The target was the nucleoid-associated protein JoomaDRAFT_3351 from Galbibacter.

Target sequence: MFGDLMGMMGKLKETQQKIEETKKRLDTITVSEESADKLLSITMTANRELKSLEINDELLQDKEQLEDYLVLHINKAIEQATKINEAELGAVAKEGMPNIPGMDMFK

Starting nanobody, numbered sequentially along the chain: QVQLVESGGGLVQAGDSLTLSCAASGRTSSISTMGWFRQHPGKEREFVASIFRIGDLEYYADSVKGRFTISRDDVKNMVYLQMNSLKPEDTAVYYCAAINADQYSSSPSNYQYWGQGTQVTVSS

Backbone model:
Amino acid sequence: MFGDLMGMMGKLKETQQKIEETKKRLDTITVSEESADKLLSITMTANRELKSLEINDELLQDKEQLEDYLVLHINKAIEQATKINEAELGAVAKEGMPNIPGMDMFK
Amino acid sequence: QVQLVESGGGLVQAGDSLTLSCAASGRTSSISTMGWFRQHPGKEREFVASIFRIGDLEYYADSVKGRFTISRDDVKNMVYLQMNSLKPEDTAVYYCAAINADQYSSSPSNYQYWGQGTQVTVSS
Repeated sequence: MFGDLMGMMGKLKETQQKIEETKKRLDTITVSEESADKLLSITMTANRELKSLEINDELLQDKEQLEDYLVLHINKAIEQATKINEAELGAVAKEGMPNIPGMDMFK
Repeated sequence: QVQLVESGGGLVQAGDSLTLSCAASGRTSSISTMGWFRQHPGKEREFVASIFRIGDLEYYADSVKGRFTISRDDVKNMVYLQMNSLKPEDTAVYYCAAINADQYSSSPSNYQYWGQGTQVTVSS
């Protein structure tokens, strides 16, 4: 019983370190979103930091169209980045869930 | 250098199912994303589905959600596209593609490696 608790506490500390390392690694993973007509391209990290925007001059001719494209495609990039972010951090957090001391007694 | 070879295309009837396969060889350890694109006659390649190595995250174009499933077999270095409830609109050349970086994208511009393509024809 006491050894299981100490093992669980060690696992929790190790998991927190892995979470911090994963957060840093997510800065190196990117998502690229491009409009179907290729007039707008967006690159963003898996921590949702926008890295670049490439806007074709054709979009500069219509302010409202440009604004609509930006809203649509930035939100799509955020959605893709969030899926990766949650999958990576969720897997690490789930892997670190220790056995609860006394669980065998509840059987 | 990575080589991609598609197989499994053919002529089928509307409502049928078909499985496409993509065999990857060469320096595959750095491949983060594998996916499928298709090209209708006279049009640009369009995104169909992709799978990211971490978490096996799957992405699908809206036009194929619920009908197509992407999967992979790391032991065989294979990626599959299961196509169910096929429609005449699905007629196209299907390409397997890969990204050699830690990157997700639905844009063909971000894929470095491409297969030769396999024809899928769905008759009504």

All structures and binding changes described here were computed, not measured in the lab.

## Step 1: D102Y in CDR3

Computed ranking placed D102Y below the starting design, which was retained. D102 had rested against the target's I29 and formed a backbone-to-backbone hydrogen bond with its T30. The tyrosine variant could not be placed reliably on the target, so its contacts were unknown. A bulky ring may have been hard to fit so close to the paired backbones.

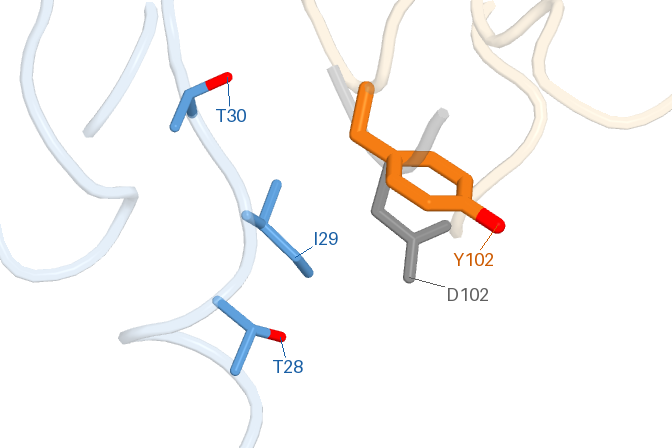
D102Y beside target residues T28, I29 and T30, with the old side chain in gray, the new one in orange and the target in blue. Each close-up shows one of several predicted models, with close polar atoms joined by dashes; only those that persist from model to model count as bonds in the text.

## Step 2: S107K in CDR3

With S107K in place, predicted binding rose, and the variant became the best design so far. Serine had touched and hydrogen-bonded to the target's E34. Lysine still lay against E34, but also reached the target's S41 with a hydrogen bond and E54 with a salt bridge. A long, positive side chain plausibly suited this acidic patch.

Other changes may have contributed. The binder's R45, D62 and S106 gained polar links to the target's K38, K76 and S32, respectively, while the binder's S105 lost its hydrogen bond to the S32 backbone.

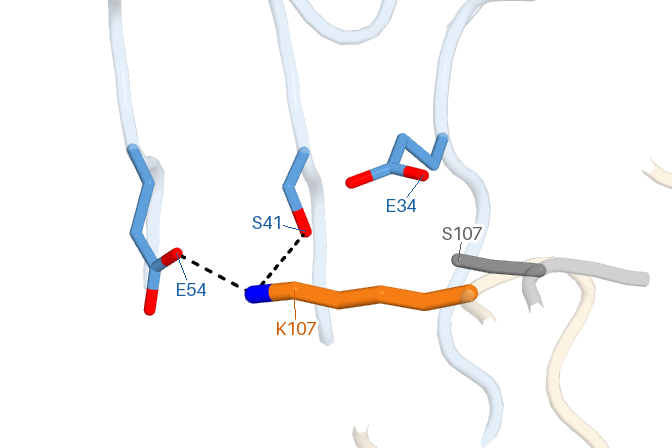
S107K with target residues E34, S41 and E54.

## Step 3: L57R in CDR2

Versus the best design so far, L57R was predicted to be a much weaker binder and was discarded. Leucine had lain against K83 and I84 on a target helix. The arginine variant yielded no trustworthy arrangement of the complex. One likely difficulty was that it put a positive charge near the target's lysine while removing a compact nonpolar contact.

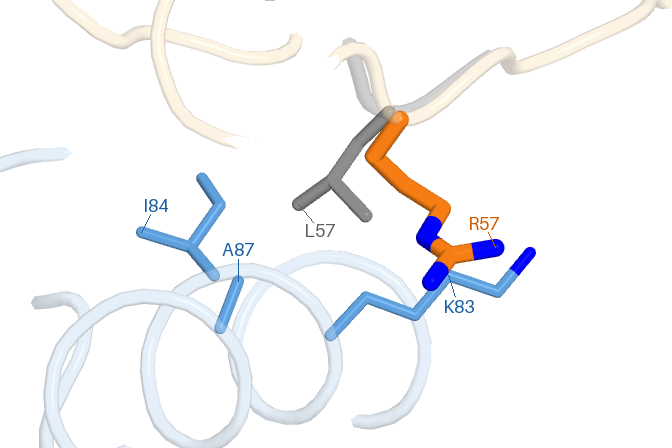
L57R, laid onto the earlier design's pose, with target residues K83, I84 and A87.

## Step 4: L57I in CDR2

Modelling ranked L57I above the best design so far, and the mutation was carried forward. Isoleucine kept leucine's contacts with the target's K83 and I84 and also reached A87, one turn farther along the helix. The two side chains have the same size and nonpolar character but branch at different carbons, so the gain probably came from a closer match of shape.

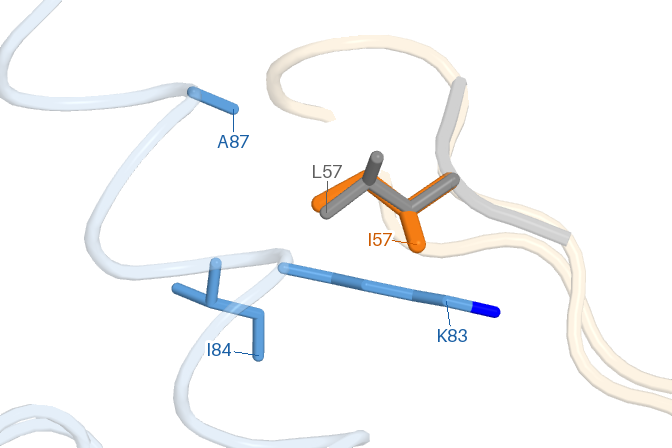
L57I with target residues K83, I84 and A87.

## Step 5: S105T in CDR3

With S105T in place, predicted binding fell sharply, and serine was kept. S105 had only grazed the target's S32, whereas threonine packed against it, so the contacts alone did not explain the loss. The binder's residues on either side, 104 and 106, both paired with the S32 backbone, and an extra methyl group between them may have strained that arrangement.

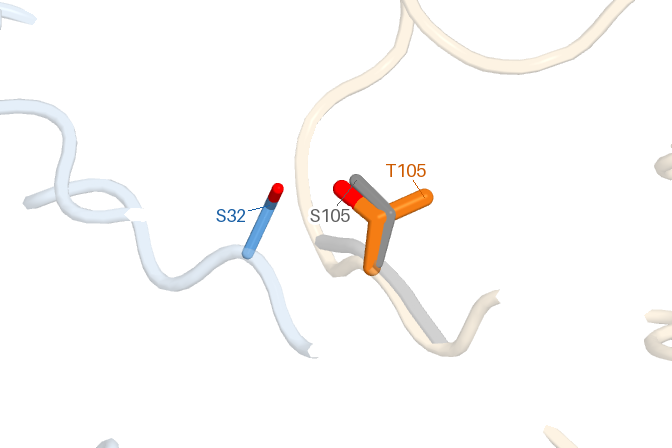
S105T with target residue S32.

## Step 6: Y104W in CDR3

The Y104W variant was predicted to bind much more strongly than the best design so far and replaced it. Tyrosine had made backbone hydrogen bonds with the target's T30 and S32 while its ring met V31 and Q80. Tryptophan preserved all of these and added packing against S32 and I84. Its larger ring system appeared to fill the space between the target's strand and helix more completely.

Nearby, the binder's Y59 traded a hydrogen bond to the target's Q80 backbone for one to E33, and the binder's D102 gained a salt bridge with the target's R25.

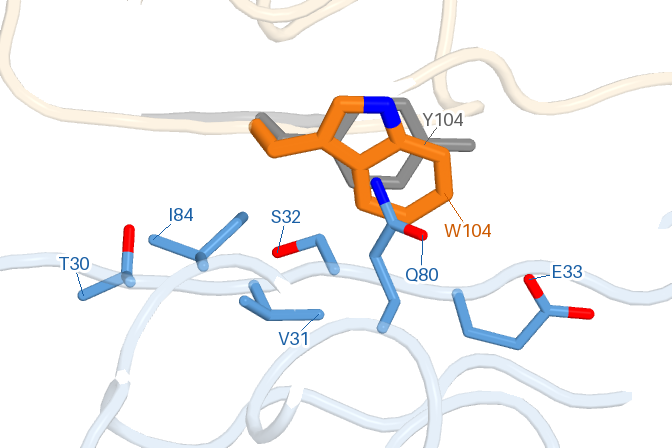
Y104W with target residues T30, V31, S32, E33, Q80 and I84.

## Step 7: K107P in CDR3

Computed ranking put K107P far below the best design so far, so lysine stayed. K107 had contacted the target's S32 and E34, hydrogen-bonded to S41 and paired with E54. No dependable binding geometry emerged for the proline variant. Proline lacks both the reach and the charge for those polar links, and its ring may also have distorted the loop.

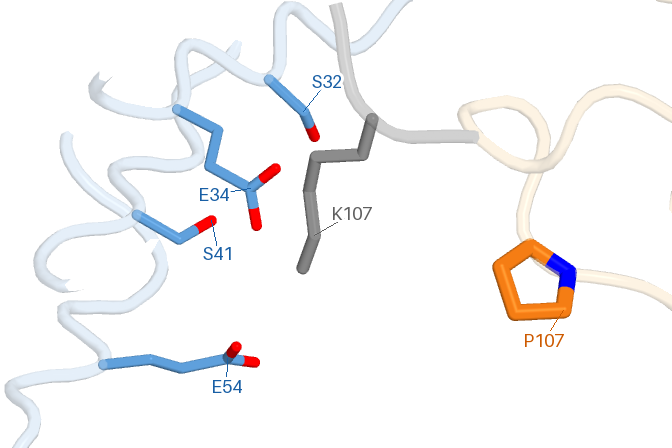
K107P, laid onto the earlier design's pose, with target residues S32, E34, S41 and E54.

## Step 8: F52L in CDR2

With F52L in place, modelled binding dropped steeply, and the mutation was rejected. Both phenylalanine and leucine touched the target's I84, so the visible differences lay elsewhere. The binder's I54 lost contact with the target's A87, the salt bridge from D102 to the target's R25 disappeared, and Y59 switched from the target's E33 back to the Q80 backbone. The aromatic ring may therefore have helped position the surrounding loops.

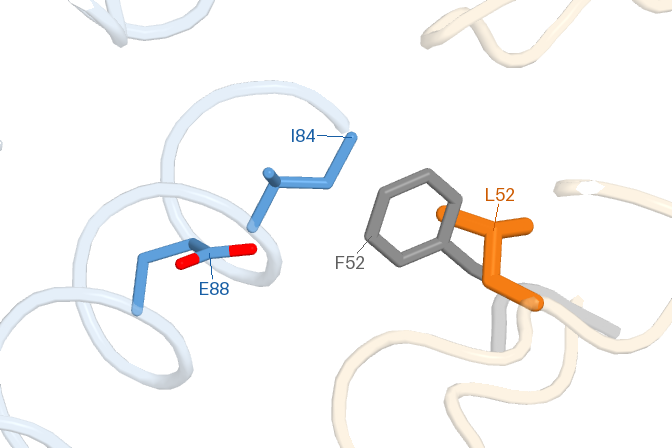
F52L with target residues I84 and E88.

## Step 9: I54T in CDR2

Versus the best design so far, I54T was predicted to be the stronger binder, and it was adopted. Isoleucine had packed against the target's A87 and E88. Threonine kept both contacts and added a hydrogen bond to E88. It retains isoleucine's branching close to the backbone but carries a hydroxyl, which probably made it a better neighbor for a carboxylate.

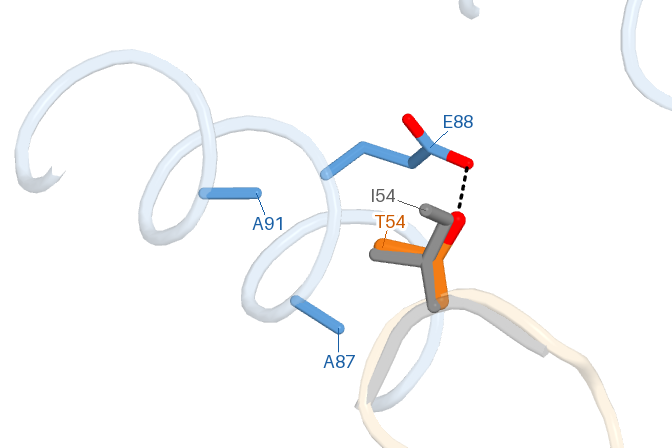
I54T with target residues A87, E88 and A91.

## Step 10: D102T in CDR3

Modelling placed D102T about level with the best design so far, and aspartate remained. D102 had formed a salt bridge with the target's R25, touched I29 and paired with the T30 backbone, but it also sat near the like-charged E88. Threonine kept only the I29 contact. Relief from repulsion may have offset the lost bonds. Given the earlier tyrosine result, size seemed more important here than charge, although the two mutations were made in different backgrounds.

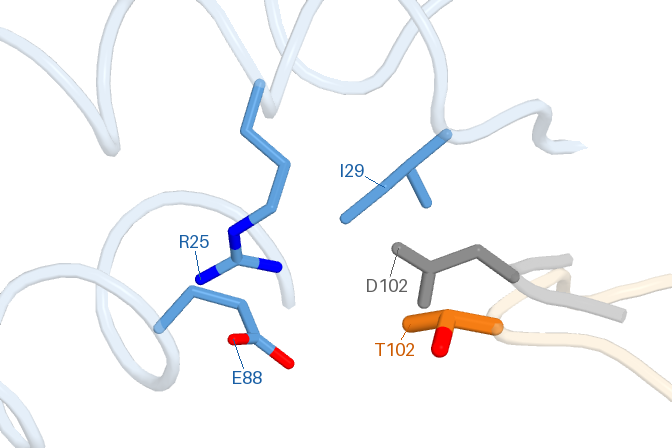
D102T with target residues R25, I29 and E88.

## Step 11: S106V in CDR3

With S106V in place, predicted binding stayed roughly level, and the mutation was not taken up. Valine preserved the backbone pairing with the target's S32 but replaced serine's hydrogen bond to the E34 backbone with packing against E33 and E34. The binder's Q103 also lost contact with the target's T30. The added packing apparently just made up for these losses.

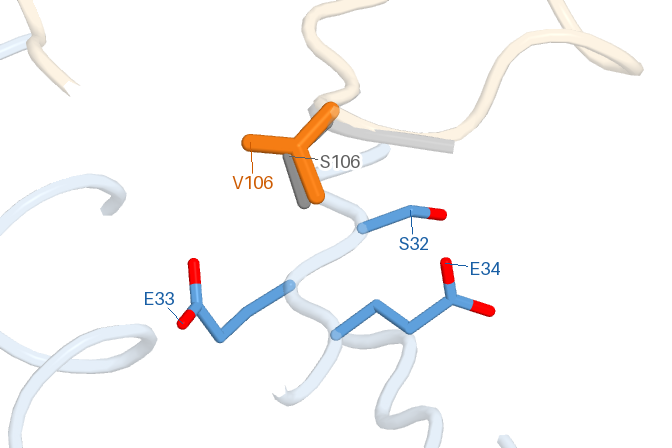
S106V with target residues S32, E33 and E34.

## Step 12: G55M in CDR2

Compared with the best design so far, G55M was expected to bind much more weakly and was dropped. Glycine had scarcely reached the target's A87, while methionine packed against it. However, the binder's W104 lost contact with the target's I84, and Y59 left the target's E33 to bond with the Q80 backbone and touch K83. The added side chain may have shifted the binder along the helix, or the loop may have needed glycine's flexibility.

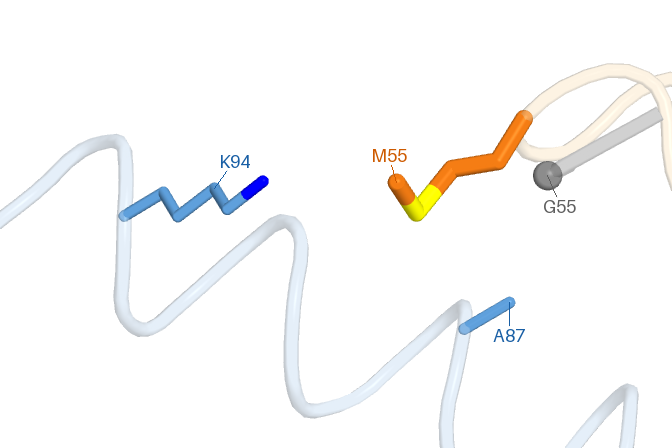
G55M with target residues A87 and K94.

## Step 13: S106L in CDR3

Computed ranking placed S106L below the best design so far, leaving serine in place. Like valine, leucine kept the backbone pairing with the target's S32, gave up the hydrogen bond to E34 and packed against E33 and E34. The contacts thus did not explain why leucine fared worse. Its larger nonpolar side chain may have been harder to accommodate beside two glutamates.

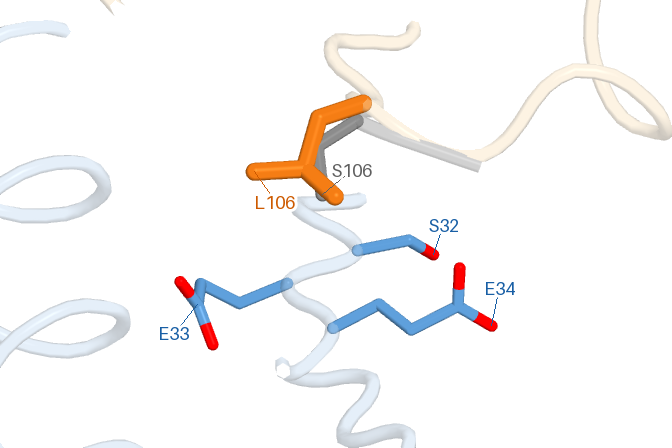
S106L with target residues S32, E33 and E34.

## Step 14: S105V in CDR3

With S105V in place, predicted binding fell a long way, and serine was again retained. S105 had made only glancing contact with the target's S32, and the valine variant could not be positioned with confidence. Valine and threonine differ in polarity, but both branch at the first side-chain carbon. Their shared outcome suggested that this position had little tolerance for such branching or bulk.

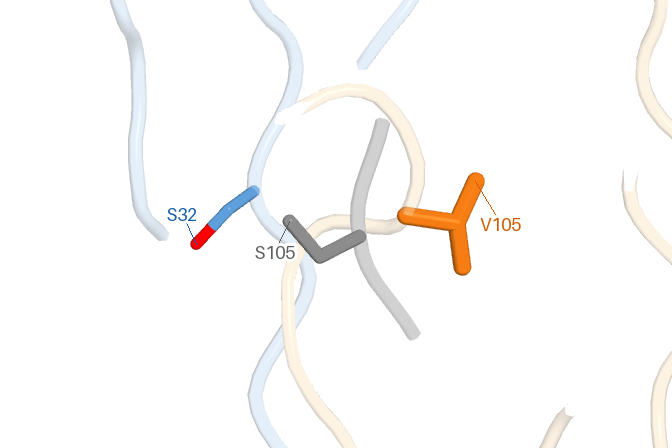
S105V, laid onto the earlier design's pose, with target residue S32.

## Step 15: K107Y in CDR3

Versus the best design so far, K107Y was predicted to be the weaker binder and was set aside. Tyrosine still touched the target's E34 but lost lysine's hydrogen bond to S41 and salt bridge with E54. The binder's I57 also slipped away from the target's I84. Together with the serine and proline results, this suggested that the site rewarded a positive charge on a long, flexible side chain.

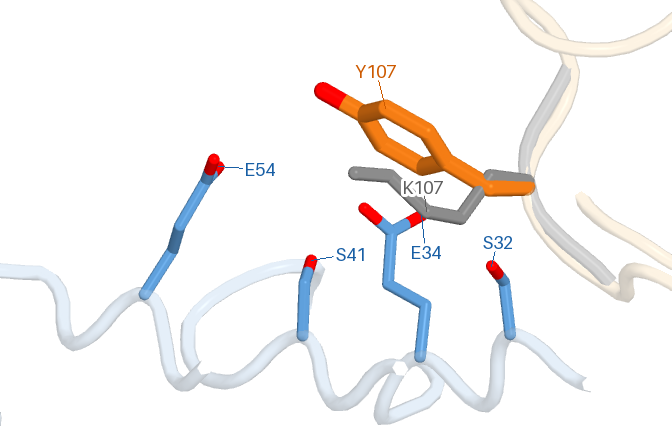
K107Y with target residues S32, E34, S41 and E54.

## Step 16: Q103S in CDR3

Modelling ranked Q103S about equal to the best design so far, and glutamine was kept. Q103 had packed against the target's T30, whereas serine hydrogen-bonded to it. The binder's N110 gained a hydrogen bond to the target's S32, but D102 lost its backbone bond with the target's T30. These changes seemed to balance.

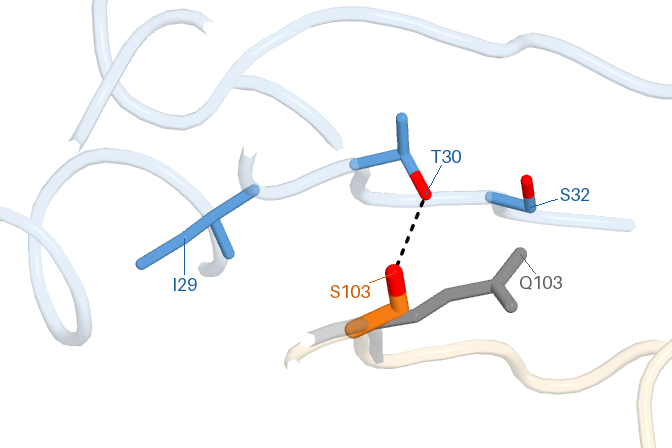
Q103S with target residues I29, T30 and S32.

## The final design and the target's preferences

The best design overall combined S107K, L57I, Y104W and I54T. It was predicted to bind far better than the starting nanobody, and its interface was modelled with confidence.

Final sequence: QVQLVESGGGLVQAGDSLTLSCAASGRTSSISTMGWFRQHPGKEREFVASIFRTGDIEYYADSVKGRFTISRDDVKNMVYLQMNSLKPEDTAVYYCAAINADQWSSKPSNYQYWGQGTQVTVSS

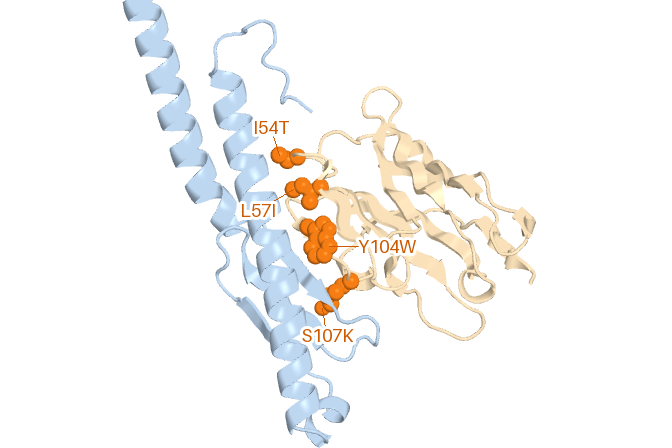
The whole final complex, with the target in pale blue, the binder in pale orange and the side chains that differ from the start as orange spheres.

The predictions favored a binder that paired its CDR3 backbone with the target strand at T30 and S32 and set a large aromatic residue, W104, between the target's V31 and the helix residues Q80 and I84. They also favored lysine at binder position 107, reaching the target's S41 and E54. Along the helix, the preferred binder residues were aromatic F52 against I84, nonpolar I57 against K83, I84 and A87, and T54 offering a hydroxyl to E88. The binder's Y59 and framework residues E44, R45 and D62 added contacts but were never varied.

Binder positions 102, 103 and 106 tolerated certain small replacements without predicted gain. The predictions argued against bulk at 55, 102 and 106, branching at 105, arginine at 57, and loss of the ring at 52 or the charge at 107. In particular, they favored keeping G55 and S105 small, even though neither made much contact with the target.